Q: The target is a DUF721 domain-containing protein from Acidimicrobiales: MPWTPLPDPNGPPPTNLGDVLPLVVEGLGAPSVDVLVLVHERWPEVVGEEVAGHARPLGIDGSTLKVAAESPTWASHIRWSEAEIVARLSVLLGRDEVSSVAVRVARN

The starting binder is an antibody Fv, numbered sequentially along each chain: VH: QVQLQQWGAGLLKPSETLSLTCAVYGGSVSDYAWSWIRQPPGKGLEWIGEIARGGITSYNPSLKSRVTMSVDTSKNQFSLKVSSVTAADTAVYFCARLYFGFSKEDVWGKGTTVTVSS VL: QSVLTQPPSASGTPGQRVSISCSGSSSDFGDSHVWWYQQLPGTAPKLLIFLNNLRPSGVPDRFSGSKSGTSASLAISGLRSEDEADYYCAAYLELEEALVFGTGTKVTVL

Backbone model:
Amino acid sequence: MPWTPLPDPNGPPPTNLGDVLPLVVEGLGAPSVDVLVLVHERWPEVVGEEVAGHARPLGIDGSTLKVAAESPTWASHIRWSEAEIVARLSVLLGRDEVSSVAVRVARN
Amino acid sequence: QVQLQQWGAGLLKPSETLSLTCAVYGGSVSDYAWSWIRQPPGKGLEWIGEIARGGITSYNPSLKSRVTMSVDTSKNQFSLKVSSVTAADTAVYFCARLYFGFSKEDVWGKGTTVTVSS
Amino acid sequence: QSVLTQPPSASGTPGQRVSISCSGSSSDFGDSHVWWYQQLPGTAPKLLIFLNNLRPSGVPDRFSGSKSGTSASLAISGLRSEDEADYYCAAYLELEEALVFGTGTKVTVL
Repeated sequence: MPWTPLPDPNGPPPTNLGDVLPLVVEGLGAPSVDVLVLVHERWPEVVGEEVAGHARPLGIDGSTLKVAAESPTWASHIRWSEAEIVARLSVLLGRDEVSSVAVRVARN
Repeated sequence: QVQLQQWGAGLLKPSETLSLTCAVYGGSVSDYAWSWIRQPPGKGLEWIGEIARGGITSYNPSLKSRVTMSVDTSKNQFSLKVSSVTAADTAVYFCARLYFGFSKEDVWGKGTTVTVSS
Repeated sequence: QSVLTQPPSASGTPGQRVSISCSGSSSDFGDSHVWWYQQLPGTAPKLLIFLNNLRPSGVPDRFSGSKSGTSASLAISGLRSEDEADYYCAAYLELEEALVFGTGTKVTVL
């Protein structure tokens, strides 16, 4: 399942279906959809507030979160933080579905 | 608000296994990655490694062959074992929650002095 | 093993500015963020600076950090007697697969 870009933070809220995202995430039970939505919506909680502006999620492949970091320095930080990121995702999801993080450098 | 309390045997003979435990208060041991750091007398700090839920570990390669960390979720604790100790393992050992880009402070235990007789 | 080198000591009188350098010889340190820790005698280390130049809550703004290439610096402005402590830089060095602490600097307030 490819990841979905974050909505425009300055734009209007999503459609009525988007307004019920908690219901969609839990009710449908589709692992790739609810994981992608949660990663998209709660990115600062996944990687930390100071890091979130320097990296973005690319998607989930198997049990691996794919991440793009804006520089080699931020990529190194994310690789160092892998265990913490995985722990945070497990707490946010309520289950152990992501077990690793793969990161590459991709400029804006 | 997270607080750490640590304990373990303070005096060991060479070849014994060092075993230390750190209890987590004000948070769940499953919510974060946890680290052990040591400091030999009069010397600097050395990172030993970290552990998170699911047994995810990262050990300092200089110590990796002798180090095992574990998490006990039922007791809300995490632990360090260092096998085959020598006098070089004499140090103060700290458990800690290190900062990883969350806007939260780091938290350290008070330290446990371990002496390995020569 | 890579070493993060600090001067063994630094000193100043109350009100002065003291700077502590942290140098790595590898390009690995050049691509790393630096953390700074203060260790008062007989206590656990305390985080002063993270991600090169950010202060956690409760750390006074007289502590500041910077990093350029393979060299980093901690500055203590308005030096006070309670700043007498050991100071350590730290960085995760990806090629070492480890968090590496610097050699440490004892700051003395004269």

How does it sit?

A: Both chains surround target Trp80. The heavy chain covers the helix around target Glu84, while the light chain meets target Glu50, Trp74 and His77. All structures and outcomes here are computed, not measured. Each design modifies the parent sequence, meaning the best so far.

Q: Heavy-chain Phe100 rests against target Trp80 and Glu84. Would Phe100Leu give a stronger or weaker binder?

A: Stronger, by prediction, and it becomes the parent sequence. Leucine still touches Trp80, and its backbone hydrogen-bonds to target His77, although heavy-chain Arg97 loses its salt bridge to Glu84. The loop may settle better without the rigid ring.

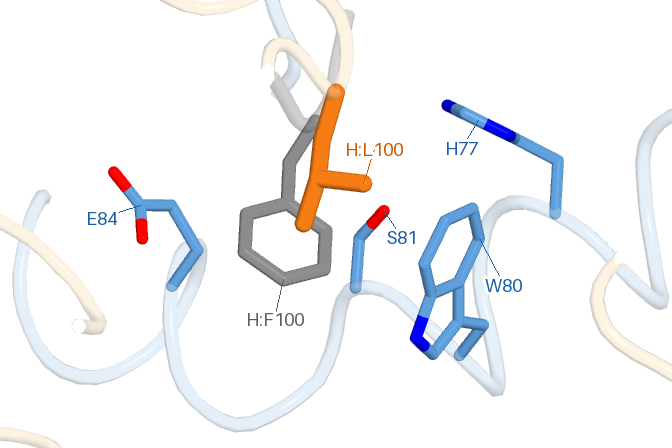
Heavy-chain Phe100Leu, old side chain gray and new orange, with target His77, Trp80 and Glu84 in blue. Only one of the repeated predictions is pictured each time, with dashes for its possible hydrogen bonds; the text goes by what most predictions agree on, which may be fewer bonds.

Q: Heavy-chain Asp31 touches target Val91, and heavy-chain Ala33's backbone hydrogen-bonds to target Glu84. Does Asp31Gly + Ala33Asp make a better binder?

A: No, a worse one is predicted. Glycine only grazes the target. Asp33 bonds to Glu84's backbone but brings two negative charges together, a plausible cost.

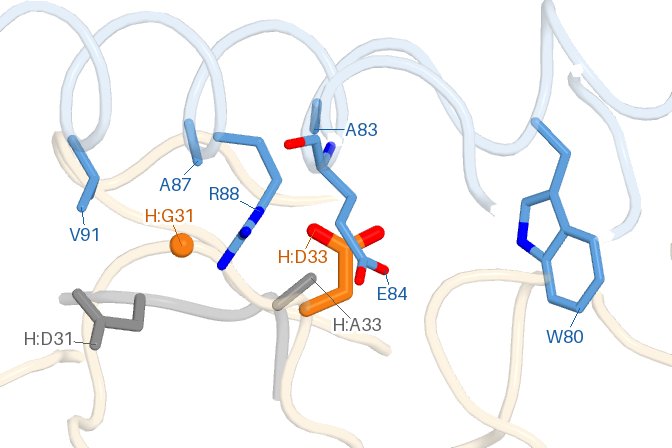
Heavy-chain Asp31Gly + Ala33Asp with target Glu84 and Val91.

Q: Heavy-chain Leu100 meets target His77 and Trp80; heavy-chain Phe102 meets target Val47, Gly48, Ser81, Glu84 and Ile85. Does Leu100Gln + Phe102Lys hold the target more firmly?

A: No, far less firmly in the prediction, which finds no reliable pose. Making both hydrophobic residues polar may undermine the loop's packing.

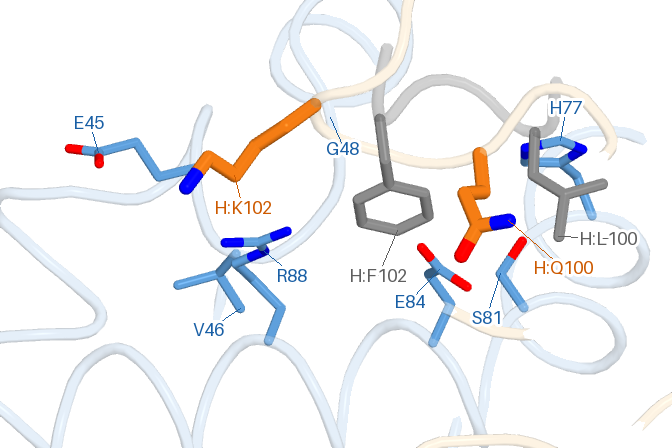
Heavy-chain Leu100Gln + Phe102Lys, overlaid on the parent's pose, with target His77, Ser81 and Glu84.

Q: Heavy-chain Tyr32 lies against target Glu84. Is Tyr32Asn an upgrade?

A: No, a predicted sideways move, so it isn't kept. Asparagine hydrogen-bonds to Glu84 and heavy-chain Ala33 gains contact with target Ala83, perhaps offsetting the lost ring.

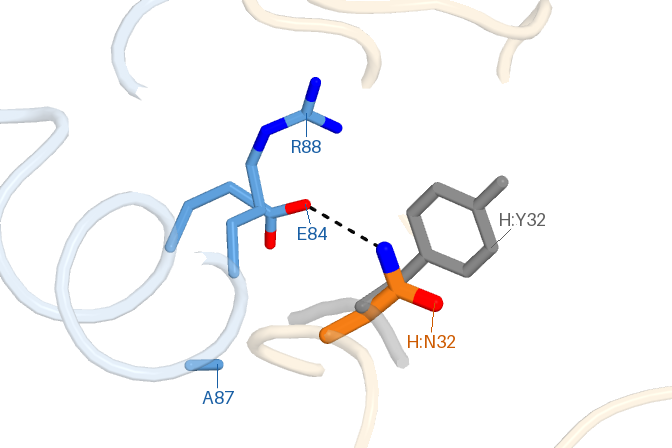
Heavy-chain Tyr32Asn with target Glu84, Ala87 and Arg88.

Q: Heavy-chain Lys104 brushes target Glu49, and light-chain Asp31 touches target Pro72. Would Lys104Gln + Asp31Lys bind more strongly or more weakly?

A: Much more weakly, as modelled, with no dependable placement. Both replacements alter charge, but there are no trustworthy contacts to explain the drop.

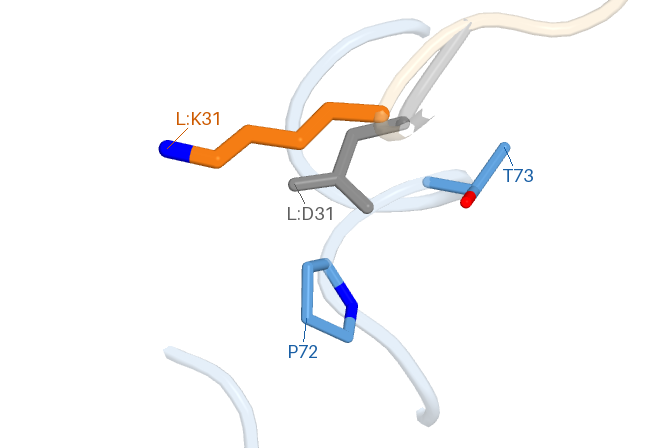
Light-chain Asp31Lys with target Pro72 and Thr73.

Q: Light-chain Ser32 skims target Thr73, and light-chain Tyr92 presses on target Trp80. Does Ser32Leu + Tyr92Trp improve the binder?

A: No, it is predicted to be far worse. Tryptophan still meets Trp80, leucine grazes target Thr73 and Ser76, and light-chain Asp31 gains a backbone hydrogen bond to Thr73. These contacts don't explain the loss.

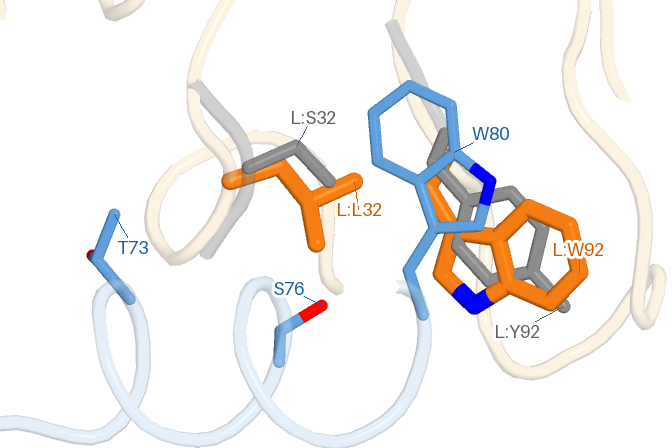
Light-chain Ser32Leu + Tyr92Trp with target Thr73, Ser76 and Trp80.

Q: At that same contact with target Trp80, does light-chain Tyr92Asp alone give a firmer hold?

A: No, a far looser one is expected, and the pose is uncertain. A short, charged side chain probably cannot replace tyrosine's packing against the indole ring.

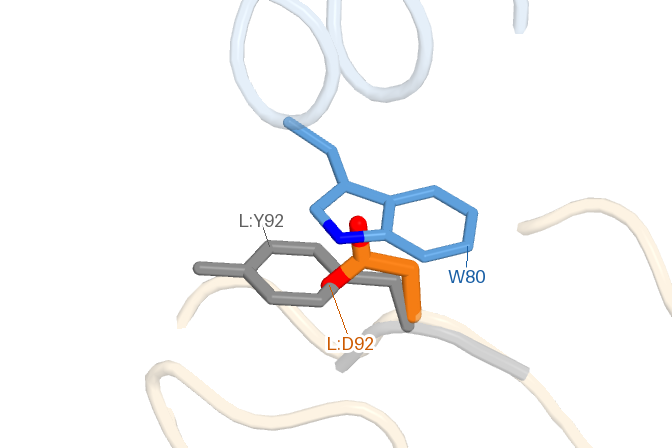
Light-chain Tyr92Asp, overlaid on the parent's pose, with target Trp80.

Q: Heavy-chain Ala33 has that backbone bond to target Glu84. Is Ala33Pro an upgrade?

A: No, a computed downgrade. Proline hardly reaches Glu84, and its lack of a backbone NH probably costs the bond. Heavy-chain Tyr32 also loses Glu84, and heavy-chain Arg53 loses its salt bridge to target Asp96.

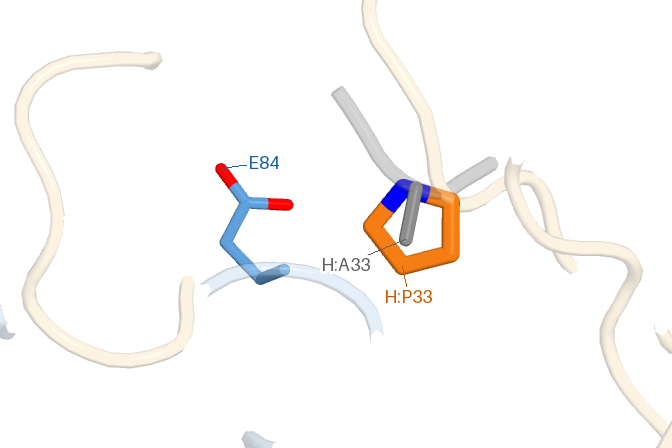
Heavy-chain Ala33Pro with target Glu84.

Q: Heavy-chain Tyr32 contacts target Glu84, while heavy-chain Gly101 hydrogen-bonds to target Glu49, backbone to backbone. Would Tyr32Asp + Gly101Thr be stronger or weaker?

A: Far weaker by prediction, without a convincing pose. Aspartate may repel Glu84, or branched threonine may strain the loop.

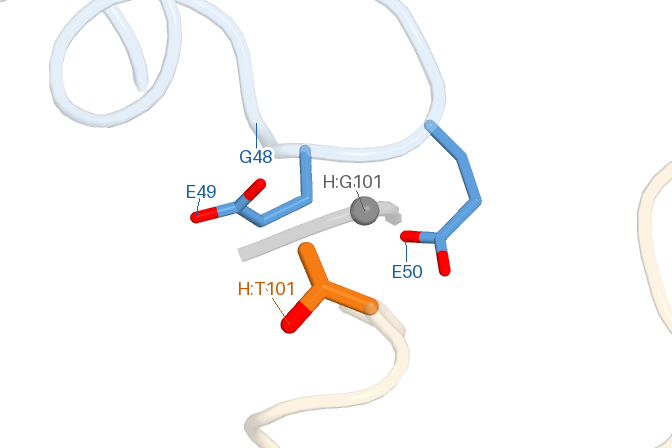
Heavy-chain Gly101Thr, overlaid on the parent's pose, with target Gly48, Glu49 and Glu50.

Q: Does light-chain Tyr92Lys, replacing the ring against target Trp80, make a better binder?

A: No, a worse one in the model. Lysine still reaches Trp80, but heavy-chain Leu100 and light-chain Trp35 lose it, and heavy-chain Tyr32 loses target Glu84. Tyrosine may help organize the surrounding packing.

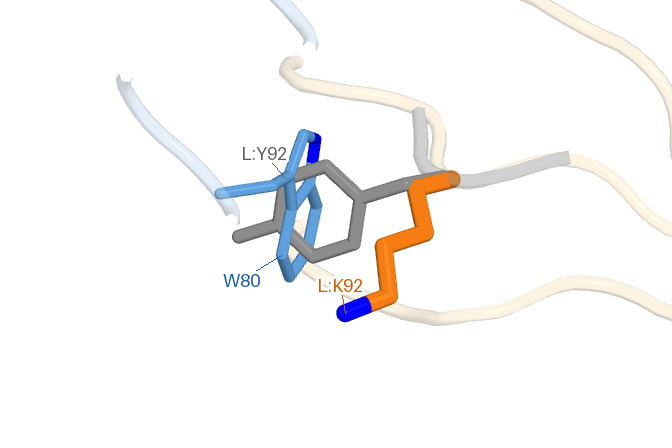
Light-chain Tyr92Lys with target Trp80.

Q: Light-chain Gly30 grazes target Thr73, and light-chain Asp31 meets target Pro72. I'm curious whether Gly30Leu + Asp31Ile grips more firmly.

A: No, the predicted grip is much weaker. Leucine finds no lasting contact, while isoleucine touches both residues and makes a backbone hydrogen bond to Thr73. The contacts leave this unexplained, though the loop may need glycine's flexibility.

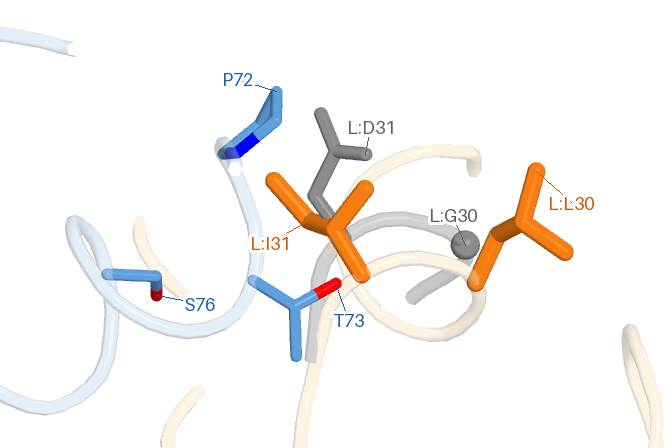
Light-chain Gly30Leu + Asp31Ile with target Pro72 and Thr73.

Q: Heavy-chain Tyr32 leans on target Glu84, and light-chain framework residue Phe50 on target Glu50. Is Tyr32Asp + Phe50Ser an upgrade?

A: No, a large predicted downgrade, with no settled pose. Lost aromatic packing or an acid beside Glu84 could be responsible; neither replacement is isolated.

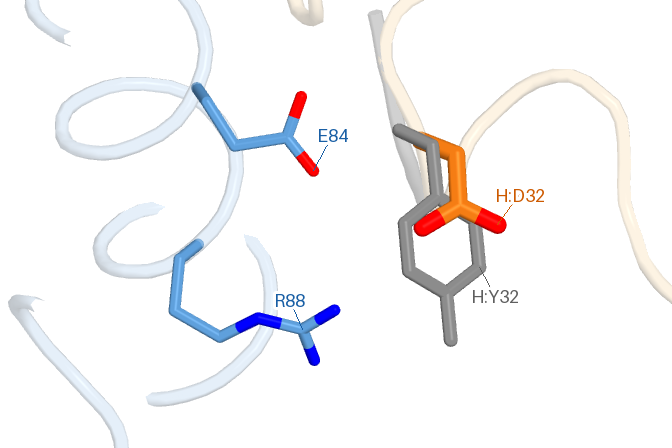
Heavy-chain Tyr32Asp, overlaid on the parent's pose, with target Glu84 and Arg88.

Q: Heavy-chain Ile56 has no consistent target contact, and light-chain Leu54 touches target Glu50. Would Ile56Lys + Leu54Lys strengthen or weaken binding?

A: The model says strengthen, and both join the parent sequence. Lys56 forms a salt bridge with target Glu82, Lys54 adds one to Glu50 while retaining the packing, and light-chain Glu94 gains a hydrogen bond to target Ser76. Complementing the target's acids probably helps, though either lysine's share is unknown.

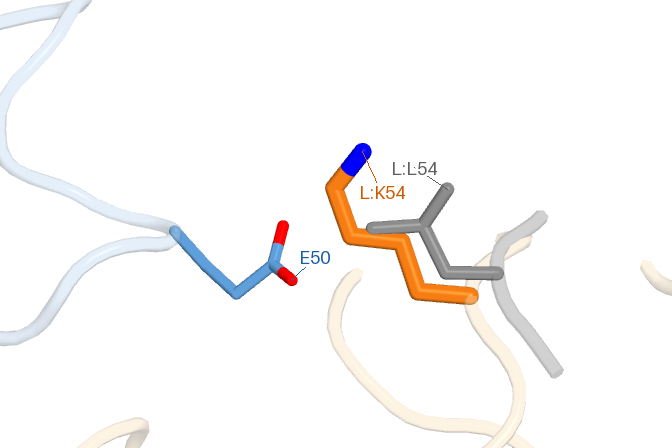
Light-chain Leu54Lys with target Glu50.

Q: Light-chain Leu51 nestles among target Glu50, Trp74 and His77. Does Leu51Ala make a better binder?

A: No, a far worse one by prediction. Alanine retains only Trp74, and light-chain Lys54 loses its packing and salt bridge with Glu50. Despite new contacts elsewhere, leucine's bulk seems necessary to support this patch.

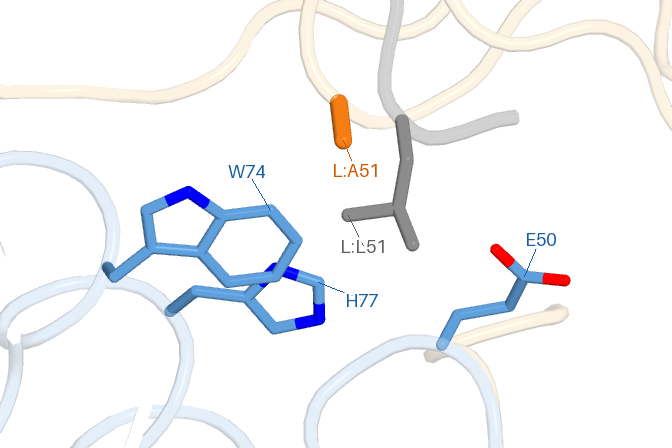
Light-chain Leu51Ala with target Glu50, Trp74 and His77.

Q: Heavy-chain Leu100 contacts target His77, Trp80 and Ser81; light-chain His33 contacts target Thr73 and Trp74. Does Leu100Arg + His33Phe leave the target more firmly bound?

A: Yes, more firmly, as computed, and both carry forward. Arginine keeps leucine's contacts and adds a hydrogen bond to Trp80's backbone, while phenylalanine extends histidine's packing to His77. Arginine's polar tip, the larger hydrophobic ring, or both could account for it.

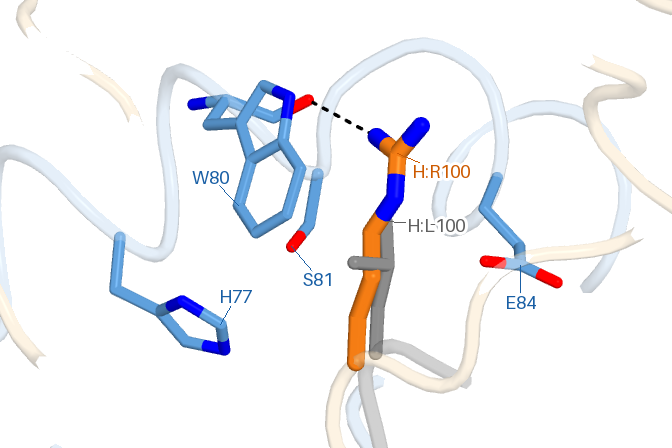
Heavy-chain Leu100Arg with target His77, Trp80, Ser81 and Glu84.

Q: Heavy-chain Lys56 now hydrogen-bonds to target Ser99's backbone, and heavy-chain Gly101 skims target Gly48, Glu49 and Glu50. Is Lys56Glu + Gly101Asn an upgrade?

A: No, predicted binding is comparable, so the parent sequence stays. Asparagine hydrogen-bonds to target His77 and Ser81, possibly balancing repulsion between the new glutamate and target Glu82.

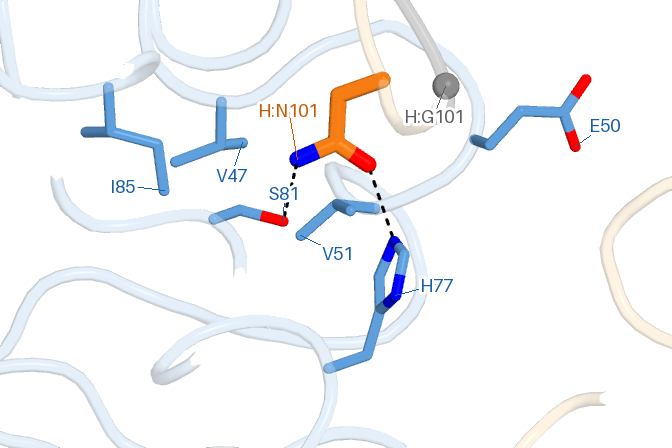
Heavy-chain Gly101Asn with target Glu50, His77 and Ser81.

Q: Heavy-chain Phe102 now sits against target Val47, Ile85 and Arg88. Would Phe102Gln be stronger or weaker?

A: Neither; the prediction is about the same, and it isn't kept. Glutamine lies against target Glu84 instead, suggesting the ring is dispensable in this background.

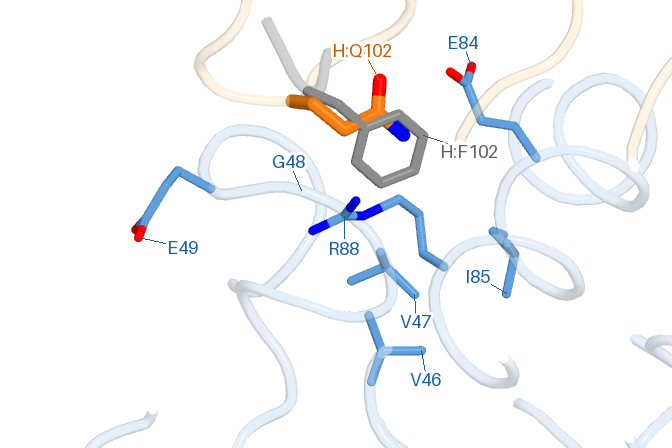
Heavy-chain Phe102Gln with target Val47, Glu84, Ile85 and Arg88.

Q: Which design comes out best overall?

A: The one with heavy-chain Ile56Lys + Phe100Arg and light-chain His33Phe + Leu54Lys. It has a confidently modelled interface and is predicted to bind far better than the start: VH: QVQLQQWGAGLLKPSETLSLTCAVYGGSVSDYAWSWIRQPPGKGLEWIGEIARGGKTSYNPSLKSRVTMSVDTSKNQFSLKVSSVTAADTAVYFCARLYRGFSKEDVWGKGTTVTVSS VL: QSVLTQPPSASGTPGQRVSISCSGSSSDFGDSFVWWYQQLPGTAPKLLIFLNNKRPSGVPDRFSGSKSGTSASLAISGLRSEDEADYYCAAYLELEEALVFGTGTKVTVL

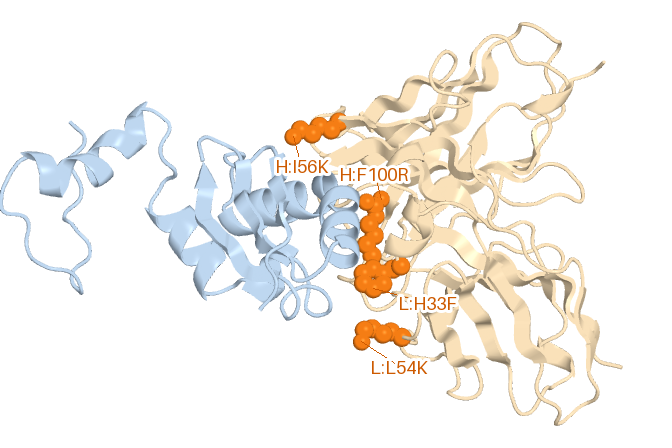
The final complex, target pale blue and binder pale orange, with side chains that differ from the start as orange spheres.

Q: What does this target want from a binder?

A: The predictions favor close packing around target Trp74, His77 and Trp80. On the light chain, that means leucine at 51 and tyrosine at 92, supported by Phe33, Trp35 and Leu99. Heavy-chain 100 suits a flexible side chain that can pack: leucine or, alongside light-chain Phe33, arginine.

Around that core, they favor complementary charge: lysines at light-chain 54 and heavy-chain 56, introduced together near target Glu50 and Glu82. Heavy-chain Arg53 also pairs with target Asp96, and light-chain Glu94 with target Arg79. Heavy-chain 32 tolerates asparagine, and heavy-chain 102 glutamine.

They disfavor shrinking light-chain Leu51, putting a charge at light-chain 92, and proline at heavy-chain 33. Acids near target Glu84 and changes to light-chain Asp31 also look risky, though that evidence comes only from paired replacements.